Minibinder design against a DmmA-like protein from Bacillales

Target sequence: MTKRHPDSPSRFVIHRRSRKHLVFVDAHGVADVIPDVRRMAATGYPVEWNLIGEREKDTDAHVVIASLISARRTWPRIDDSDALRIYLEKQPMGTHLYIAASWTSARALARIAEMLGYAKEDIQIRGHGQRYDQVFCIACYTINPIGDAPTVLCRQCGKTIAVSDHYSRRLDAVLGYLTLDTMPKKEET

Starting binder sequence: MTEEELYAIILKVLAESAKQGIPESEVLRKISEAIVENSPPDNLFTYSEVTKVFEKVSKELGIELRD

Predicted structure:
Amino acid sequence: MTKRHPDSPSRFVIHRRSRKHLVFVDAHGVADVIPDVRRMAATGYPVEWNLIGEREKDTDAHVVIASLISARRTWPRIDDSDALRIYLEKQPMGTHLYIAASWTSARALARIAEMLGYAKEDIQIRGHGQRYDQVFCIACYTINPIGDAPTVLCRQCGKTIAVSDHYSRRLDAVLGYLTLDTMPKKEET
Amino acid sequence: MTEEELYAIILKVLAESAKQGIPESEVLRKISEAIVENSPPDNLFTYSEVTKVFEKVSKELGIELRD
């Protein structure tokens, strides 16, 4: 798999073949996505900013983002509205969606986009709120069920993995990162 | 790219994918990649335009693809 790296914040992957970037973000996600928006803008392709929920007052974050984006919109909520469908279906092929919002909003948006012809690989979600019931072991790629604990003992490789808030749409699971104490205990229980 | 060229790309991808049993989501990805690779960035078909041609081709060929 990937080599071990210094831990960095979860980031959206910005593919070279993307020709337009649509960011959908609720109030919770605004500050967290600024570095990703800078990287999107650096591609030279348009970045459109879509706020979910009530409009917030201008902040330092919004001032920074204004210099990086080509359009700004607000959506009171994500639902199957004609306006949202028209917005998404009129985008050029090669458009990527980056969603940093509650899981309820993110799943609704992803479902609408897929119905309109967006490929799953062109939609990335960094959700917050309710957790999923599956975690992906980064060490051995096994999907494990999640209970109420913040960690899971991987059923395949025996390593302790930390349940993250990072949902992978492709895997339909949260990512399970190794902890500092990743060795299974060798003694009796 | 012209609408005739779009039709030809979609027909080709659908025919090849049907032989291999490829899911609809992968077919749509392949079509998108072909369009992006063969069009200038400021002259790309939209999702609605591609969907209309895709549905027309699928109906004319009697092909249904699954995710």

The target was a Bacillales protein containing a dimethylamine monooxygenase subunit DmmA-like C-terminal domain, and the binder was a 67-residue helical miniprotein. Every structure and binding outcome described here was predicted by computation, and none was measured.

The site centered on target residues E89 to T95, which ran from a helix into a loop. It also took in the loop from G117 to D122, along with R17, R19 and Y45. The starting binder met this surface with helix 2, the beginning of helix 3 and the loop between them. Each variant was built on the current lead, meaning the best design up to that point, and was compared with it.

Variant 1. Swapped into the starting design, F45V impaired predicted binding. F45, in the binder's connecting loop, made a backbone hydrogen bond with target M93, and valine kept it. The salt bridge from binder E37 to target R17 disappeared, however. The smaller, beta-branched side chain may have supported the loop differently, with effects that reached helix 2.

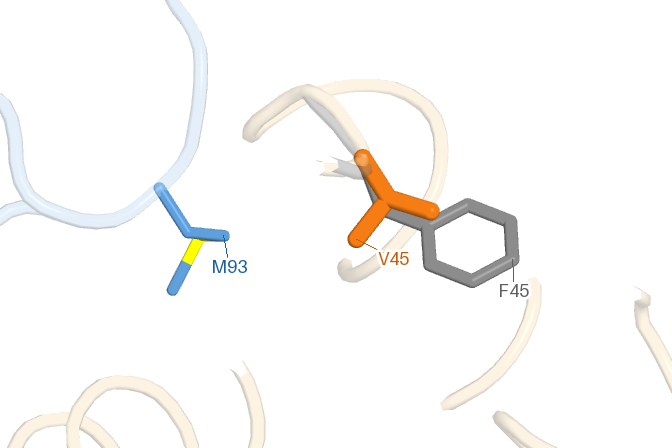
F45V beside target M93, with the old side chain in gray, the new one in orange and target residues in blue. These views use one predicted model apiece and draw its polar contacts as dashes; the text counts only contacts that most of the models share.

Variant 2. Summary for E16F, N38T, F45Y and Y47L together: a large predicted setback. No reliable binding pose emerged. Binder E16 and N38 had made no lasting target contact, whereas F45 bonded to target M93 and Y47, at the start of helix 3, lay among target E89, Q91, P92, M93, T95, G117 and Y118. Its many contacts made position 47 a suspect, but this variant could not separate the four substitutions.

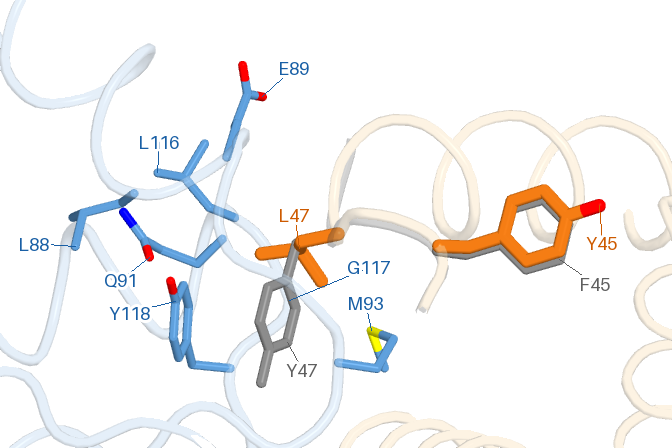
Y47L and F45Y, with target residues including E89, Q91, M93 and Y118.

Variant 3. Engineered into the current lead, S32M, I35V, E37I and Y47N greatly loosened predicted binding. Again the binder could not be placed with confidence. On helix 2, S32 had only grazed target M93 and G94, I35 had rested against M93, and E37 had paired with target R17. The set removed that charge and put a small polar residue in place of the Y47 ring. Either could have hurt, but neither was isolated.

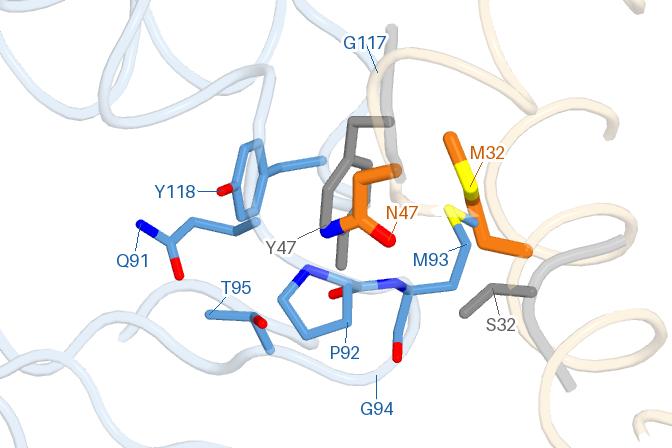
Y47N and S32M laid onto the earlier design's pose, with target Q91 to T95, G117 and Y118.

Variant 4. P41F came out as a loser for predicted binding. The binder's loop proline had leaned on target Y45. Phenylalanine instead lay against target R17 and made a backbone-mediated hydrogen bond to R19, and the whole pose shifted. Binder S32 gained a bond to the target G117 backbone, but the V36 contact with target R19 and the E37 salt bridge were lost. Binder R29 moved from target E121 to Y118, close to the like-charged K120. The new contacts apparently did not make up for these disruptions.

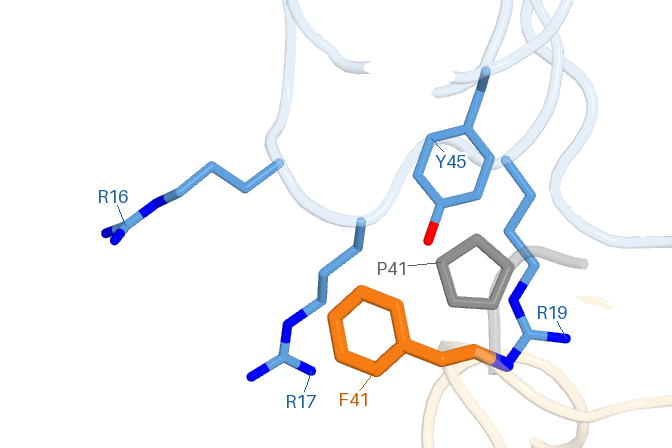
P41F near target R16, R17, R19 and Y45, with the old binder laid onto the new pose.

Variant 5. Under E37R, the interface was predicted to become weaker. Binder E37, on helix 2, had formed a salt bridge with target R17, while the arginine found no stable partner. The charge reversal probably replaced an attraction with a repulsion, suggesting that this position suited an acid.

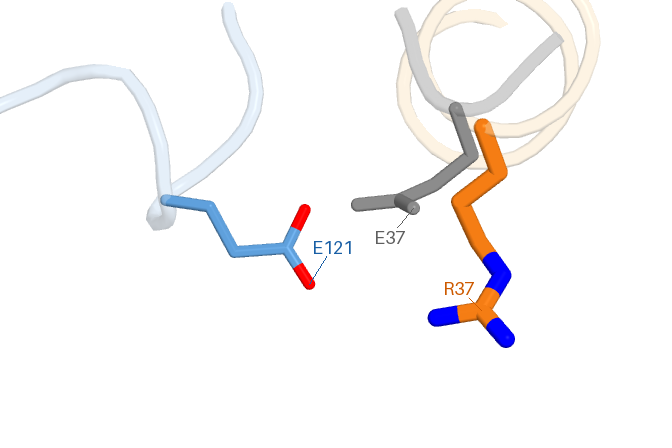
E37R and target E121, with the old binder laid onto the new pose.

Variant 6. Predicted binding verdict for L44F: much worse. L44, in the binder's loop, had nestled against target R19 and P92. Phenylalanine kept only the R19 contact, and binder V36 lost its own contact with R19. Both side chains are hydrophobic, so the likely problem was shape, with the broad, rigid ring fitting poorly where leucine had sat.

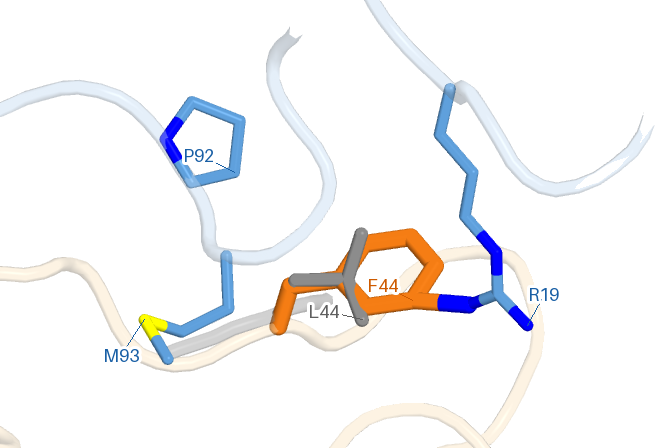
L44F with target R19, P92 and M93.

Variant 7. Introduced into the current lead, E37D boosted predicted binding. Aspartate kept the salt bridge with target R17 and also lay snugly against that residue. Binder V36 gained contact with R17 too, although Y47 lost a hydrogen bond to the target G94 backbone. The shorter acid may have held the arginine closer to helix 2. E37D was carried forward.

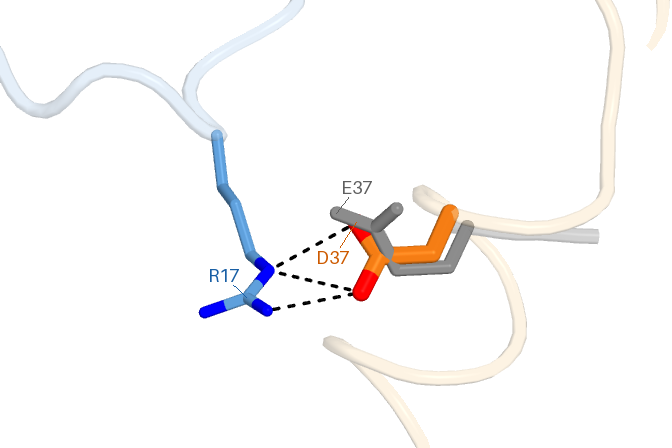
E37D with target R17.

Variant 8. Summary for L28T: a predicted improvement. L28, on binder helix 2, had no persistent target contact, whereas threonine settled against target A119. The compact side chain may have let this part of the helix sit better along the target loop. L28T joined E37D in the current lead, where binder S25 also touched target K120 and E33 formed a salt bridge with target R17.

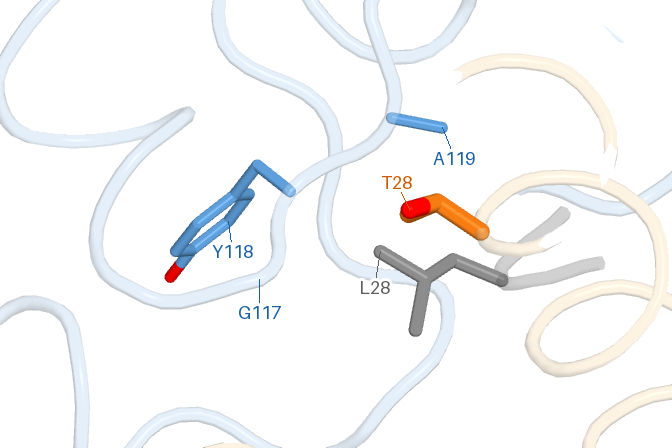
L28T with target G117, Y118 and A119.

Variant 9. Built into the current lead, V36T loosened predicted binding. V36, on binder helix 2, had pressed against target R17 and R19, but threonine only brushed R17, M93 and G94. The E33 salt bridge and the S25 contact were also lost. Threonine is about the size of valine, with a hydroxyl replacing a methyl, so the arginines probably favored a nonpolar neighbor for their hydrocarbon stems.

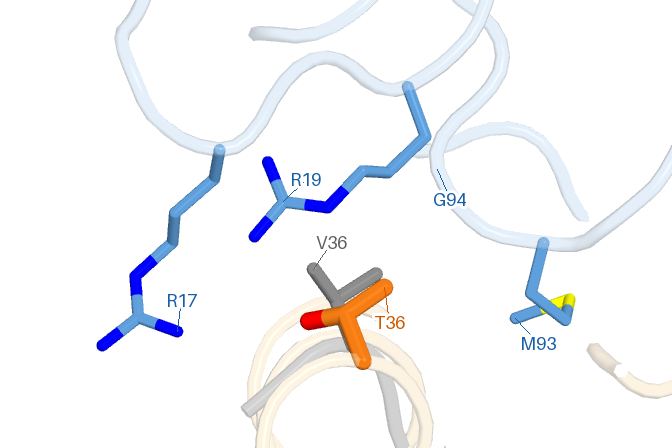
V36T with target R17, R19, M93 and G94.

Variant 10. I9L counted as neutral for predicted binding. Neither residue made lasting contact with the target from this position on binder helix 1. The result was consistent with a conservative swap away from the interface, and the substitution was not kept.

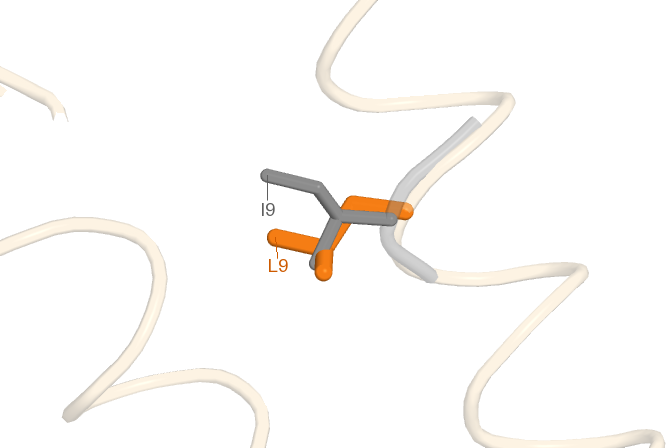
I9L, with no target residue near enough to be drawn.

Variant 11. Under E64S, the modelled interface became neither appreciably stronger nor weaker. The position lay in the binder's C-terminal loop and did not engage the target before or after. Binder S25 lost touch with target K120, which suggested that this peripheral contact contributed little. The current lead kept E64.

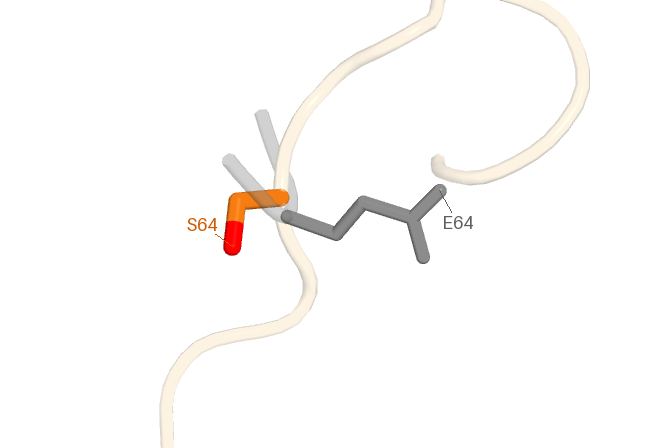
E64S, with no target residue close enough to appear.

Variant 12. Predicted binding verdict for Y47F: about steady. Phenylalanine retained the backbone hydrogen bonds with target E89 and Q91 and the packing against E89, Q91, P92, M93, G117 and Y118. It lost the bonds that tyrosine made in the current lead to the target G94 and T95 backbone, and the S25 contact lapsed. The hydroxyl therefore seemed dispensable while the rest of the fit held. Y47 stayed in place.

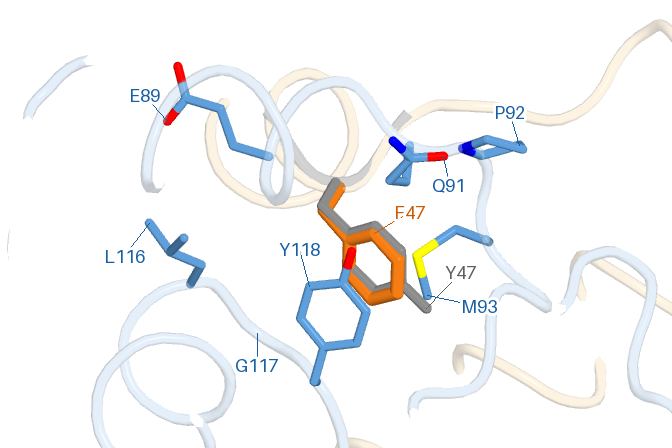
Y47F among target E89, Q91, P92, M93 and L116 to Y118.

Variant 13. Swapped into the current lead together, S32G, E33A, F45L and S48K severely impaired predicted binding. Binder A33 barely reached target R17 and could not form the salt bridge that E33 had made, while G32, like serine, only skimmed the target. L45 and K48 kept their backbone bonds to target M93 and E89, respectively. Binder S25 and T28 lost contact with target K120 and A119. The missing acid and a helix-destabilizing glycine were plausible causes, though no substitution was tested alone.

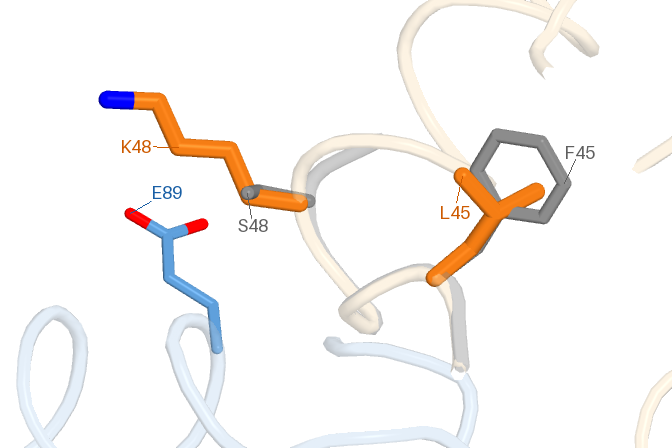
F45L and S48K with target E89.

Variant 14. Summary for P41M: a predicted setback. Methionine touched target R19 and Y45, as proline did in the current lead, and binder V36 gained contact with target M93. The contacts did not explain the outcome. Since phenylalanine had also fared worse here, proline's restricted backbone may have helped to shape the binder's loop.

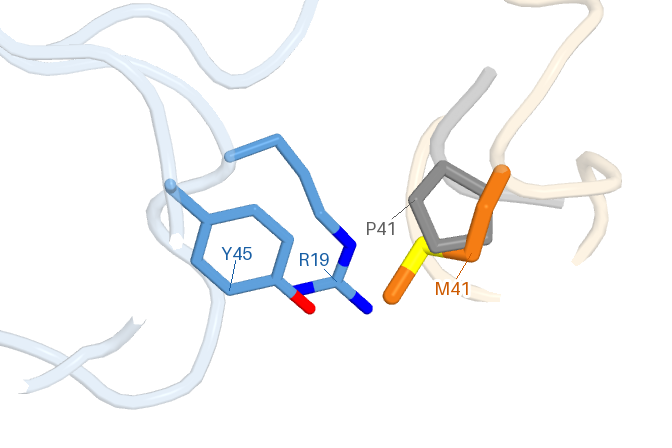
P41M with target R19 and Y45.

Variant 15. Engineered in as a set, L44A, F45L, S48D and V50L sharply loosened predicted binding. Binder A44 lost leucine's packing against target R19 and P92 and made only glancing contact with P92 and M93. D48 gained a salt bridge to target K90 but sat close to the like-charged E89. L45 and L50 kept their interactions with target M93, and V36 gained one, while the S25 and T28 contacts vanished. A gap at position 44 and repulsion at 48 could both have contributed, but their shares were unknown.

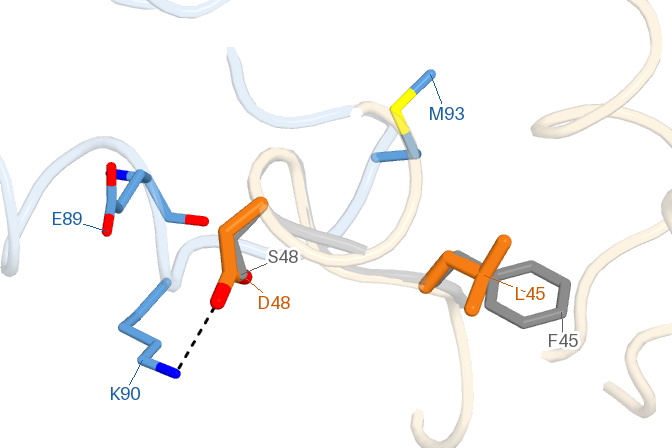
S48D and F45L with target E89, K90 and M93.

Variant 16. Y47L on its own was a heavy loser for predicted binding. Leucine kept the backbone bond with target Q91 but lost the one with E89, as well as the bonds to G94 and T95. It still touched target E89, G117 and Y118 and reached L116, but no longer lay against Q91, P92 or M93. The S25 contact also lapsed. Because Y47F had been tolerated, the likely cost was the lost backbone pairing and packing along target E89 to M93.

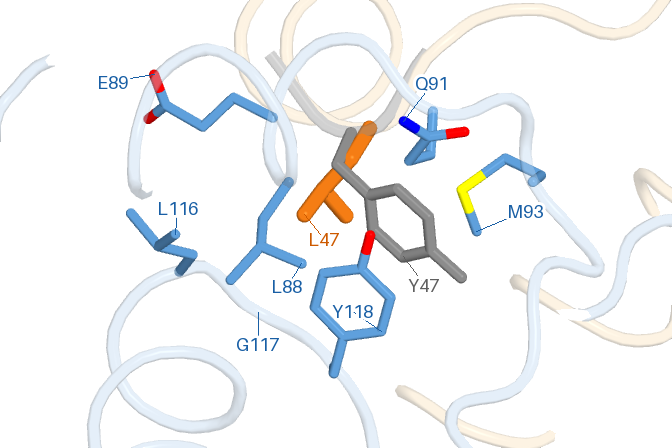
Y47L among target L88, E89, Q91, M93 and L116 to Y118.

Variant 17. Under T46Y, the interface was expected to become weaker. Both residues rested against target K90 and Q91, so the contacts offered no explanation. Binder T46 came directly before helix 3, where a threonine can cap a helix, and tyrosine may have lacked that stabilizing role.

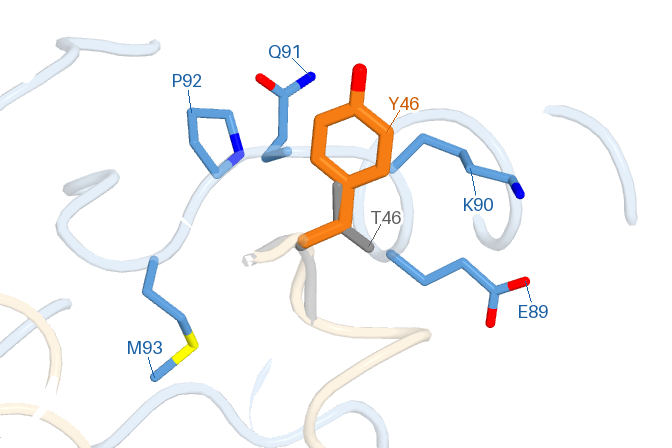
T46Y with target E89 to M93.

Variant 18. Predicted binding verdict for Y47I, S48G, F54R and V57T together: improved. Binder I47 lost the P92 contact and the bonds to target G94 and T95. Unlike leucine, however, it kept backbone bonds with both E89 and Q91 and still lay against Q91 and M93, as well as E89, G117 and Y118. G48 retained its backbone bond to E89 without serine's packing. R54 and T57, further along helix 3, made no stable target contact, like the residues they replaced. New hydrogen bonds joined binder S32 to target D122 and binder T51 to the target L116 backbone. Helix 3 may have seated more favorably, but no single substitution could be credited. All four were kept.

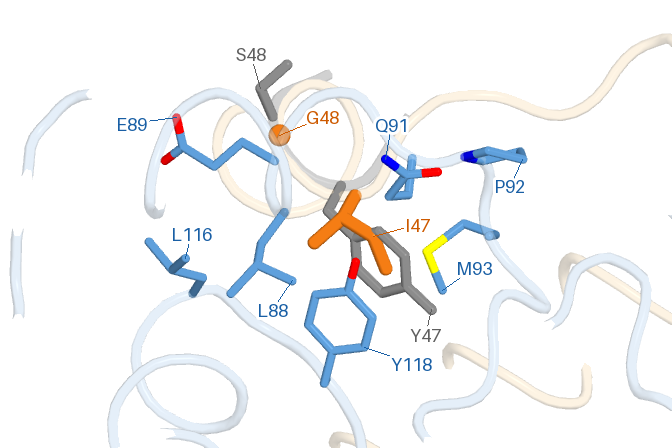
Y47I and S48G with target residues including E89, Q91, M93, L116 and Y118.

Variant 18 was the best design overall, carrying L28T, E37D, Y47I, S48G, F54R and V57T. It was predicted to bind far better than the starting design, and its interface was modelled with confidence.

Final binder sequence: MTEEELYAIILKVLAESAKQGIPESEVTRKISEAIVDNSPPDNLFTIGEVTKVREKTSKELGIELRD

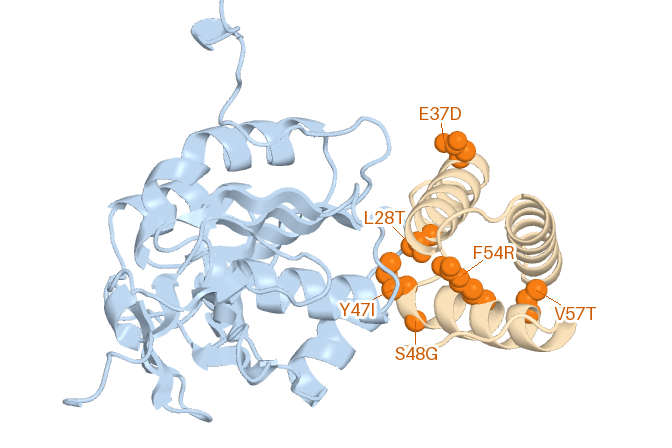
The final complex, with the target in pale blue, the binder in pale orange and the side chains that differ from the start as orange spheres.

For this target, the predictions favored backbone pairing of binder positions 45, 47 and 48 with target M93, Q91 and E89. Position 47 suited a largely hydrophobic side chain that preserved this pairing while lying against Q91, M93, G117 and Y118. Tyrosine and phenylalanine both did so, as did isoleucine alongside its three companion substitutions, but leucine did not. In the adjoining loop, the preferred residues were P41, L44, F45 and T46. Binder I35, V36, L44 and V50 gave target M93 a nonpolar surround.

Along helix 2, the predictions favored acids at 33 and 37 facing target R17, with aspartate ahead of glutamate at 37, and a nonpolar valine at 36 against R17 and R19. Threonine at 28 suited target A119, and the small polar S32 and T51 supplied hydrogen bonds at the rim. They disfavored a positive charge at 37, a hydroxyl at 36, a large replacement for P41, an aromatic ring at 44 or 46, and valine at 45. The substitutions tried at 9 and 64, away from the site, made little predicted difference.